# Shaping a nanobody against a nucleotidyl transferase domain

The target is a polymerase nucleotidyl transferase domain-containing protein from the Patescibacteria group, and the binder is a nanobody.

Target sequence: MAAKIHLDQALLSQVRHYQENLTNAGIKARLIIFGSQAKKKAKPWSDIDVCVVSDIFGKNRHTERVRLMRLTDEISLDIEPHPYHPKDLADKWDPLAQEIRKYGVAWREAAP

Starting nanobody: EVQLVESGGGLVQAGGSLRLSCVASGITLLWYFMAWYRQPPGNERDWVATILEGDTFYADSVKGRFTVSRDNAKNTLYLQMNSLEPEDTATYYCWDIVNEIWGQGTLVTVSS

Computed backbone of the complex, before any changes:
Amino acid sequence: MAAKIHLDQALLSQVRHYQENLTNAGIKARLIIFGSQAKKKAKPWSDIDVCVVSDIFGKNRHTERVRLMRLTDEISLDIEPHPYHPKDLADKWDPLAQEIRKYGVAWREAAP
Amino acid sequence: EVQLVESGGGLVQAGGSLRLSCVASGITLLWYFMAWYRQPPGNERDWVATILEGDTFYADSVKGRFTVSRDNAKNTLYLQMNSLEPEDTATYYCWDIVNEIWGQGTLVTVSS
């Protein structure tokens, strides 16, 4: 049990759809939900911040983020993906990694 | 309160093996997002491996030699280290990404 923040079922459905898009594109990744959706009451217009953890990331964050953004098409809520290599989540100089570590909610789907 | 305790370190000859353990107390944690780090003498802490929902990721320097596993019934994360080299000499730490908790570390010394 990663985090103690309750998430809206509609949000979880959108995140599941995004995970399916990643899988269909051949990207093996784990998702962590964070930001306003994870910490506090979300407004209807709020983006869903999703950390996408995979060992294929960590080389060129801009290019990696563009790739991840292309996979948000057809999702009704705005997903804001953030690519992370697993090692980069420990970076104490990265405020976003700090937020993810402290407040992130790990997404789980059915076991393999 | 959650605590992590590493054990299993010691002095070993090059080419040898050790298995490190990281035991969690405070207990209802799911071990789905944990990492191993190491700090060589006089150096900064380096990432070694991450386990995320059963997927494992490894630093290039340890791939094929180190294996992360877990035993959920014992609340224990393991690091199996084979074919040890003097460059693996370090204090090894486990890290709970979600709770931002480090253990106290266990020293591994590999003699040539």
């Amino acid at each position: 049990m990663a985090a103690k923040i309750h998430l809206d079922q509609a949000l979880l459905s959108q995140v599941r759809h995004y995970q399916e898009n990643l899988t269909n594109a051949g990207i093996k990744a784990r998702l962590i939900i964070f930001g306003s959706q994870a910490k506090k009451k979300a407004k209807p217009w709020s983006d869903i911040d999703v950390c996408v953890v995979s060992d294929i990331f960590g080389k060129n964050r801009h290019t990696e983020r563009v790739r991840l953004m292309r996979l948000t098409d057809e999702i009704s809520l705005d997903i804001e993906p953030h690519p992370y290599h697993p090692k980069d989540l420990a970076d104490k100089w990265d405020p976003l990694a700090q937020e993810i570590r402290k407040y992130g909610v790990a997404w789980r789907e059915a076991a393999p | 309160e959650v605590q992590l305790v590493e054990s299993g370190g010691g002095l070993v000859q090059a080419g040898g093996s050790l298995r490190l353990s990281c035991v969690a107390s405070g207990i209802t944690l799911l071990w789905y997002f944990m990492a191993w780090y190491r700090q060589p003498p006089g150096n900064e802490r380096d990432w070694v491996a991450t386990i995320l929902e059963g997927d494992t990721f490894y630093a290039d320097s340890v791939k094929g030699r180190f294996t992360v596993s877990r035993d959920n019934a014992k609340n224990t994360l393991y690091l199996q280290m084979n074919s040890l080299e003097p460059e693996d000499t370090a204090t090894y730490y486990c890290w709970d990404i979600v709770n931002e908790i480090w253990g106290q570390g266990t020293l591994v010394t590999v003699s040539s």

The site spans strands carrying R30, I32 and V53, helices carrying P86, L89 and R101, and loops carrying D55, G104, A106 and R108. Residues are numbered sequentially along each chain, not by an antibody convention.

All structures and binding effects here are computed, not measured. Each mutant is compared with its parent, the best design so far. The first parent is the starting nanobody, which has no reliable pose on the target.

Mutant 1. The variant with F57I in CDR2 and V98D in CDR3 is predicted to bind the target worse. Neither it nor the parent docks convincingly, so contacts offer no explanation. Both changes are dropped.

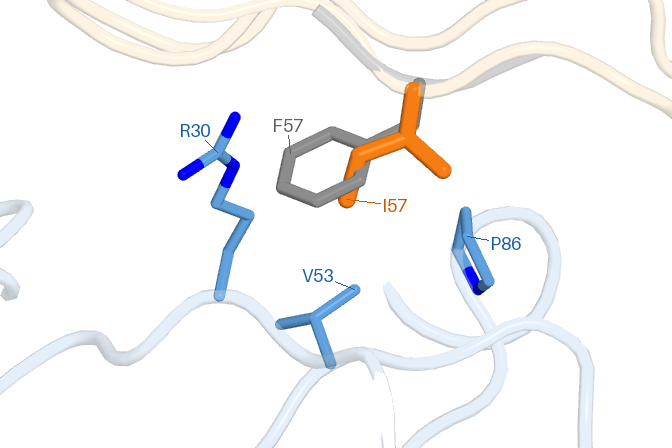
F57I near target R30, V53 and P86, with the old binder laid onto the new pose (old side chain gray, new orange, target residues blue). Each close-up shows one of several predicted models, with close polar atoms joined by dashes; the discussion ignores those that don't recur across predictions.

Mutant 2. In comparison to the parent, the binder carrying Y32F in CDR1 and V98P shows a predicted gain in affinity. Neither new side chain holds a steady contact with the target. Removing a hydroxyl or stiffening CDR3 with proline may help indirectly, but the two effects cannot be separated. This mutant becomes the parent.

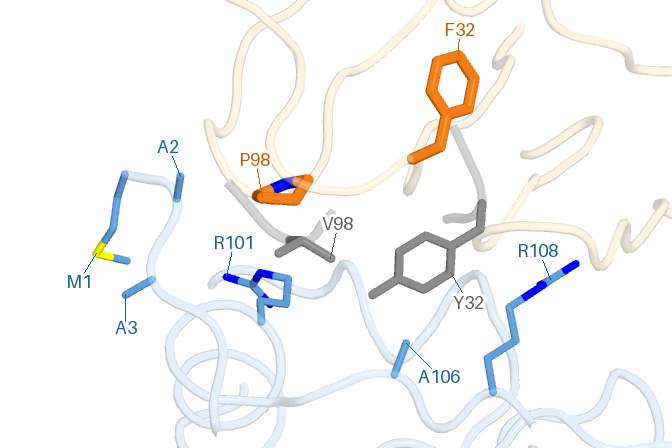
V98P and Y32F, with target M1, A2, A3, R101, A106 and R108.

Mutant 3. Once F33Y is made in CDR1, the binder is expected to grip the target more loosely. The parent's F33 rests against target L89, whereas the tyrosine mutant has no dependable pose. The added hydroxyl may be hard to accommodate beside that nonpolar side chain. F33 stays.

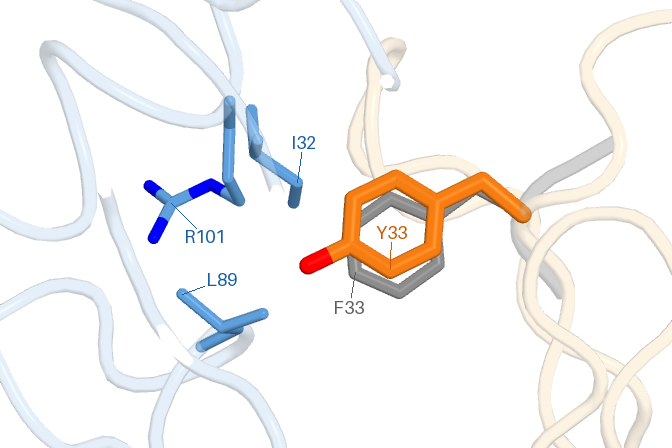
F33Y, with target I32, L89 and R101.

Mutant 4. The calculation places E53Q, in CDR2, below the parent. Binder E53 only grazes target R30, A106 and R108, yet the pose becomes uncertain with glutamine. The two side chains are similar in size, which suggests that the negative charge matters near these arginines even without close contact. E53 is kept.

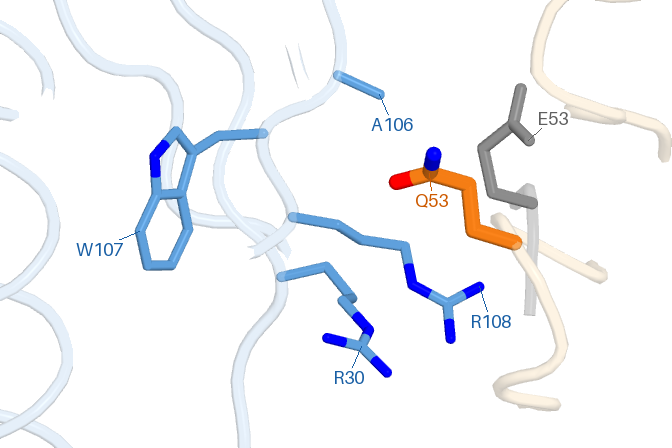
E53Q, with target R30, A106, W107 and R108.

Mutant 5. The E53F variant is predicted to bind worse. The glutamate's light contacts again give way to an unreliable pose. An aromatic ring can stack against arginine, but here it is apparently no substitute for the carboxylate, and the parent stands.

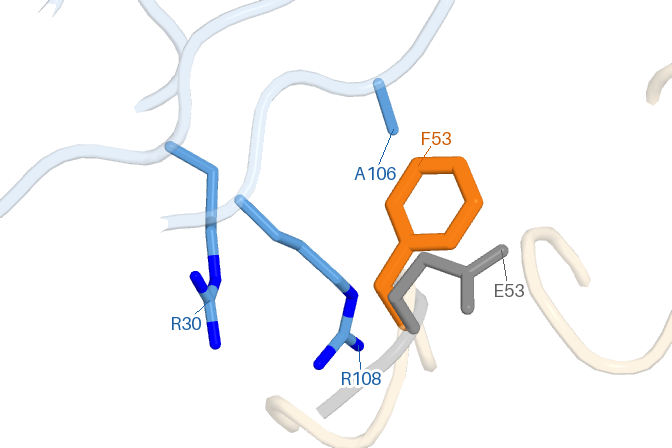
E53F, with target R30, A106 and R108.

Mutant 6. Relative to the parent, the binder carrying F57S shows a computed loss of affinity. Binder F57 lies against target V53, D55 and P86, and with serine no convincing pose remains. A small polar side chain probably leaves the nonpolar surface of the valine and proline uncovered. The change is discarded.

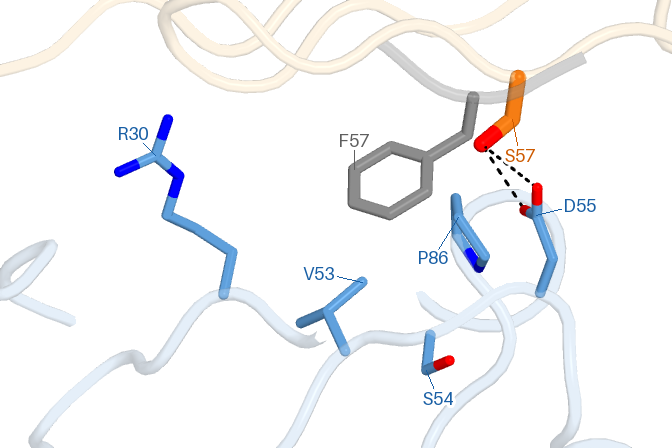
F57S, with target R30, V53, S54, D55 and P86.

Mutant 7. With F57W, the binder is expected to grip the target more tightly. Tryptophan keeps the contacts with target V53, D55 and P86 and also reaches R30, although binder L52 loses touch with V53. The broader ring seems to cover this patch more fully. W57 is carried forward.

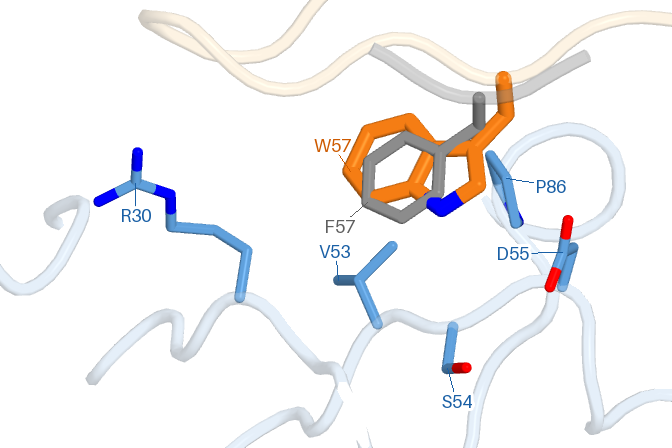
F57W, with target R30, V53, S54, D55 and P86.

Mutant 8. The prediction ranks F33T below the parent. F33 now lies against both I32 and L89 of the target, while threonine makes no lasting contact and is probably too short to reach them. Binder L52 regains target V53, evidently without making up the loss. The parent is unchanged.

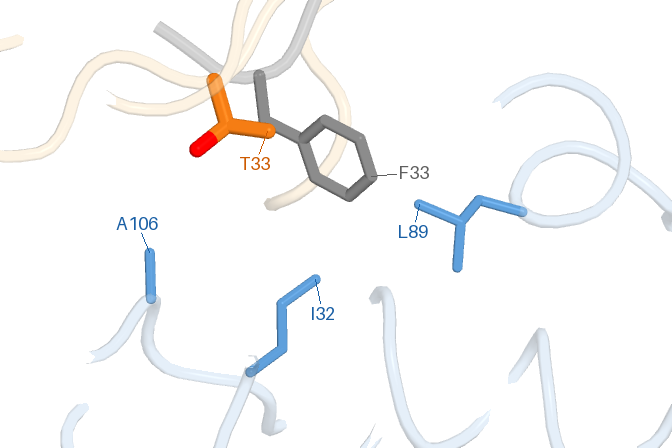
F33T, with target I32, L89 and A106.

Mutant 9. The variant combining F33E and P98K is predicted to bind about as well as the parent. E33 only brushes target I32, giving up the phenylalanine's packing on I32 and L89. K98 trades the proline's faint contact with target R101 for a hydrogen bond to the backbone of G104. Elsewhere, binder L52 meets target V53, and the backbone of binder T56 hydrogen-bonds to target K28. These gains may offset the lost packing, so the result does not show that glutamate alone is harmless. Neither change is kept.

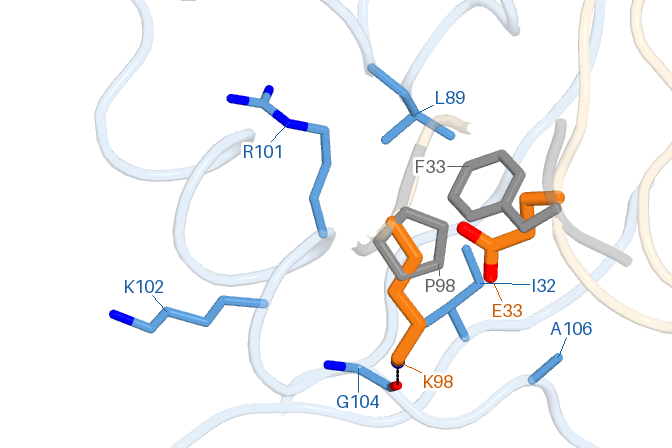
P98K and F33E, with target I32, L89, R101, K102, G104 and A106.

Mutant 10. Compared with the parent, the binder carrying L52Q and W57N in CDR2 shows a large predicted loss of affinity. In the parent, L52 sits against target R30 and I32, and W57 covers R30, V53, D55 and P86. With polar amides at both positions, the pose is no longer credible. Lost hydrophobic packing is the likely cause, though each change's share is unknown. Both are dropped.

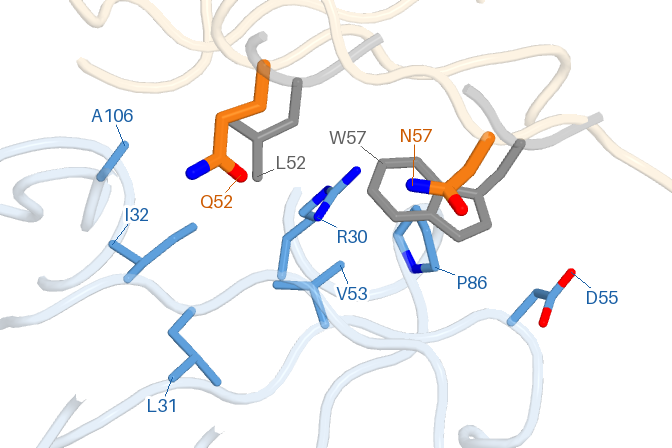
W57N and L52Q, with target R30, L31, I32, V53, D55, P86 and A106.

Mutant 11. Once D55T is made in CDR2, the binder is expected to hold the target more tightly. Binder D55 forms a salt bridge with target R30, and threonine packs against that arginine instead. An exposed salt bridge can be worth little after both charges shed water, so a compact neutral side chain may suit this spot better. This mutant becomes the parent.

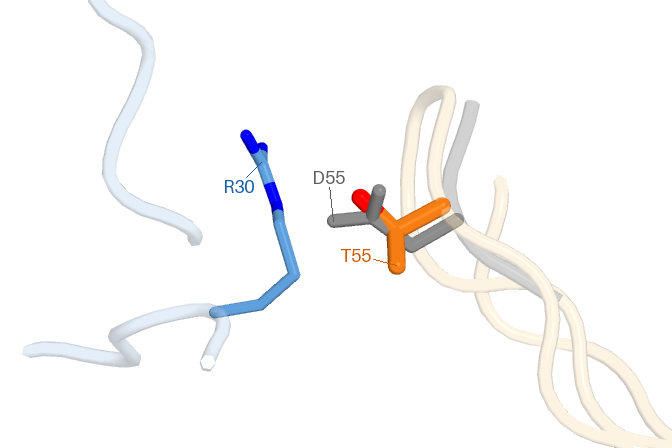
D55T, with target R30.

Mutant 12. The calculation puts N99F with E100Q, both in CDR3, below the parent. Position 99 has no steady target contact with either side chain. Binder E100 forms a salt bridge with target R101, which glutamine reduces to simple packing, while binder T55 picks up target K28. The lost charge pair is the likeliest cause, although an effect of F99 cannot be excluded. The parent stands.

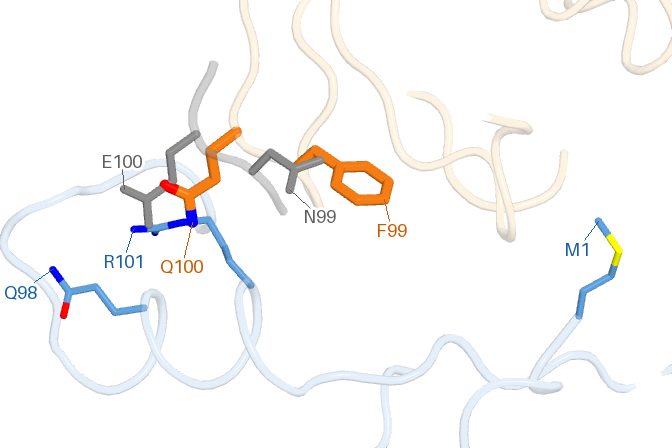
E100Q and N99F, with target M1, Q98 and R101.

Mutant 13. The P98D variant is predicted to bind about as well as the parent. Proline and aspartate both merely skim target R101, and no salt bridge appears. An acid near an arginine is evidently not enough without suitable geometry. P98 remains.

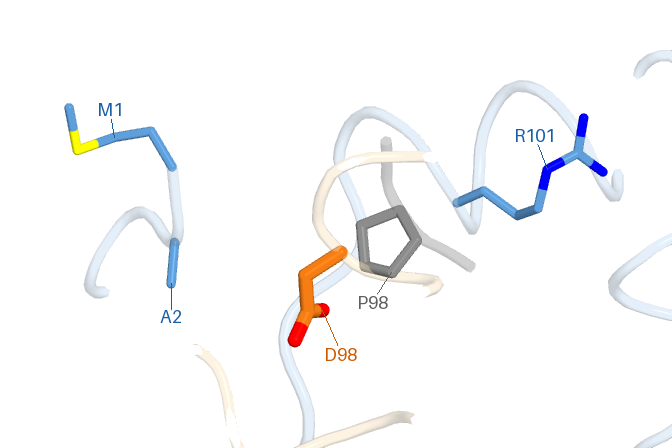
P98D, with target M1, A2 and R101.

Mutant 14. Against the parent, the binder carrying F33L and the CDR3 change I97A shows a large predicted gain in affinity. L33 keeps the contact with target L89 but gives up I32, and A97 rests on target R101 as isoleucine did. Binder F32 now packs against target I32, G104 and A106, while binder W57 loses a contact with S54. The smaller side chains may let F32 settle onto the target, but neither change can be credited alone. Both are carried forward.

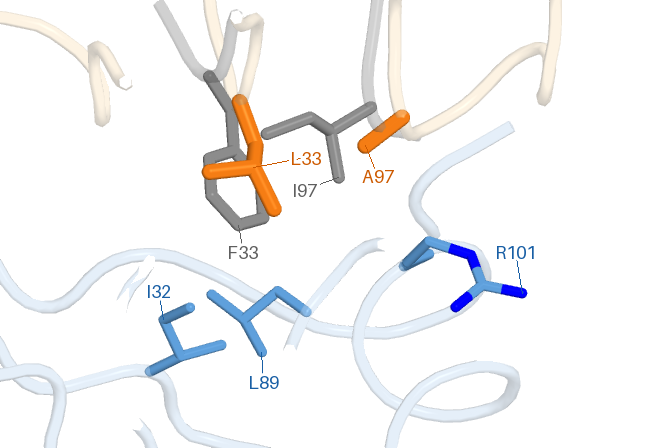
F33L and I97A, with target I32, L89 and R101.

Mutant 15. With G54N in CDR2, the binder is expected to grip about as tightly as the parent. Glycine and asparagine alike make only glancing contact with target R30, so the added amide seems to find no useful partner. G54 stays.

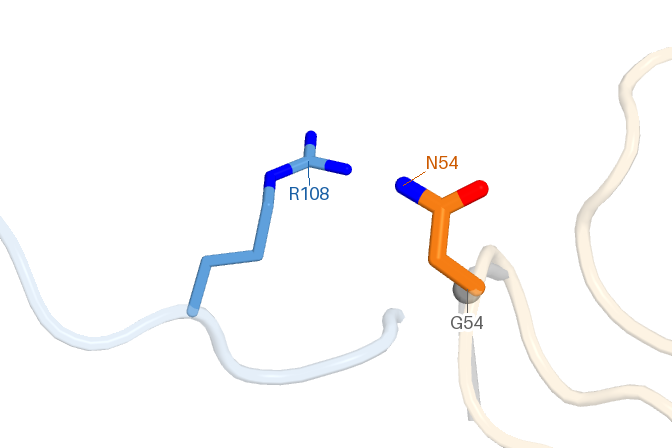
G54N, with target R108.

Mutant 16. The prediction places T50V with W57E, both in CDR2, far below the parent. Binder T50 lies against target P86, and W57 against R30, V53, D55 and P86; the mutant has no trustworthy pose. Valine nearly matches threonine in shape, whereas glutamate removes the ring and could bring a like charge near target D55. W57E is therefore the stronger suspect, although it is not tested alone. Both changes are discarded.

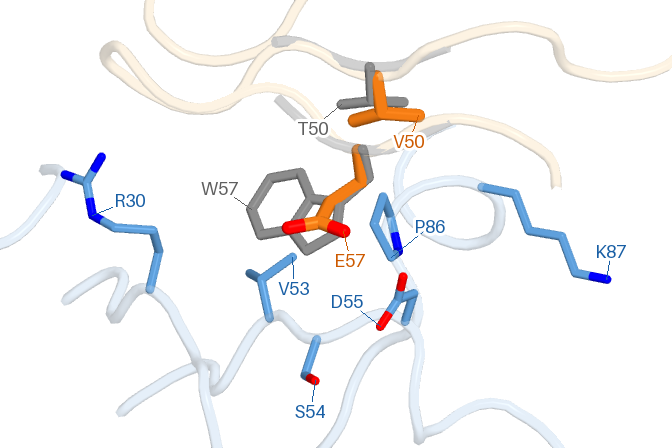
W57E and T50V, with the mutant laid onto the earlier design's pose and target R30, V53, S54, D55, P86 and K87 drawn.

The best design overall is mutant 14, which carries Y32F, F33L, D55T, F57W, I97A and V98P. It is predicted to bind far better than the starting nanobody, and its modelled interface is well defined.

Final nanobody: EVQLVESGGGLVQAGGSLRLSCVASGITLLWFLMAWYRQPPGNERDWVATILEGTTWYADSVKGRFTVSRDNAKNTLYLQMNSLEPEDTATYYCWDAPNEIWGQGTLVTVSS

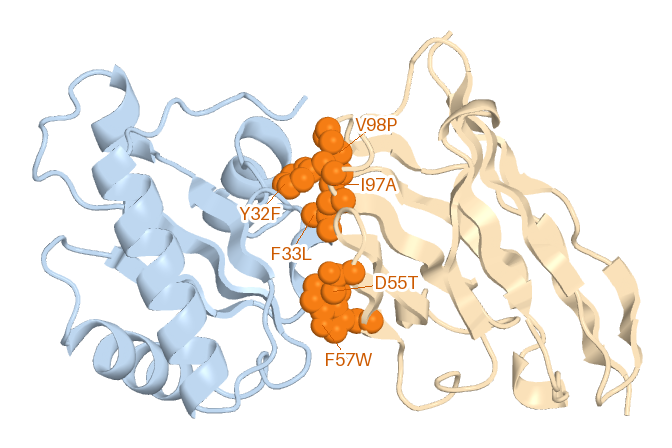
The whole final complex, with the target pale blue, the binder pale orange and side chains that differ from the start as orange spheres.

The predictions favor a nonpolar core at this interface. Binder position 57 does best with a large aromatic ring, tryptophan, spanning target R30, V53, D55 and P86, with L52 nearby on R30 and I32. Binder F32 covers target I32, R101, G104 and A106, and does best alongside leucine at 33, on L89, and alanine at 97, on R101. Binder Y37, W47, T50 and W95 cover the target stretch from H85 to A90, and Y37 hydrogen-bonds to the backbone of K87. Of these four, only T50 is varied, and never alone.

Charge is favored in specific places. In the final model, binder E53 forms salt bridges with target R30 and R108, binder E100 with R101, and the untested framework residue K63 with target D55. Binder position 55 prefers neutral threonine, which packs against and hydrogen-bonds to R30, over aspartate. Positions 54 and 98 tolerate some variation. The predictions argue against small or polar side chains at 57, tyrosine or threonine at 33, and removing the acid at 53 or, less certainly, at 100.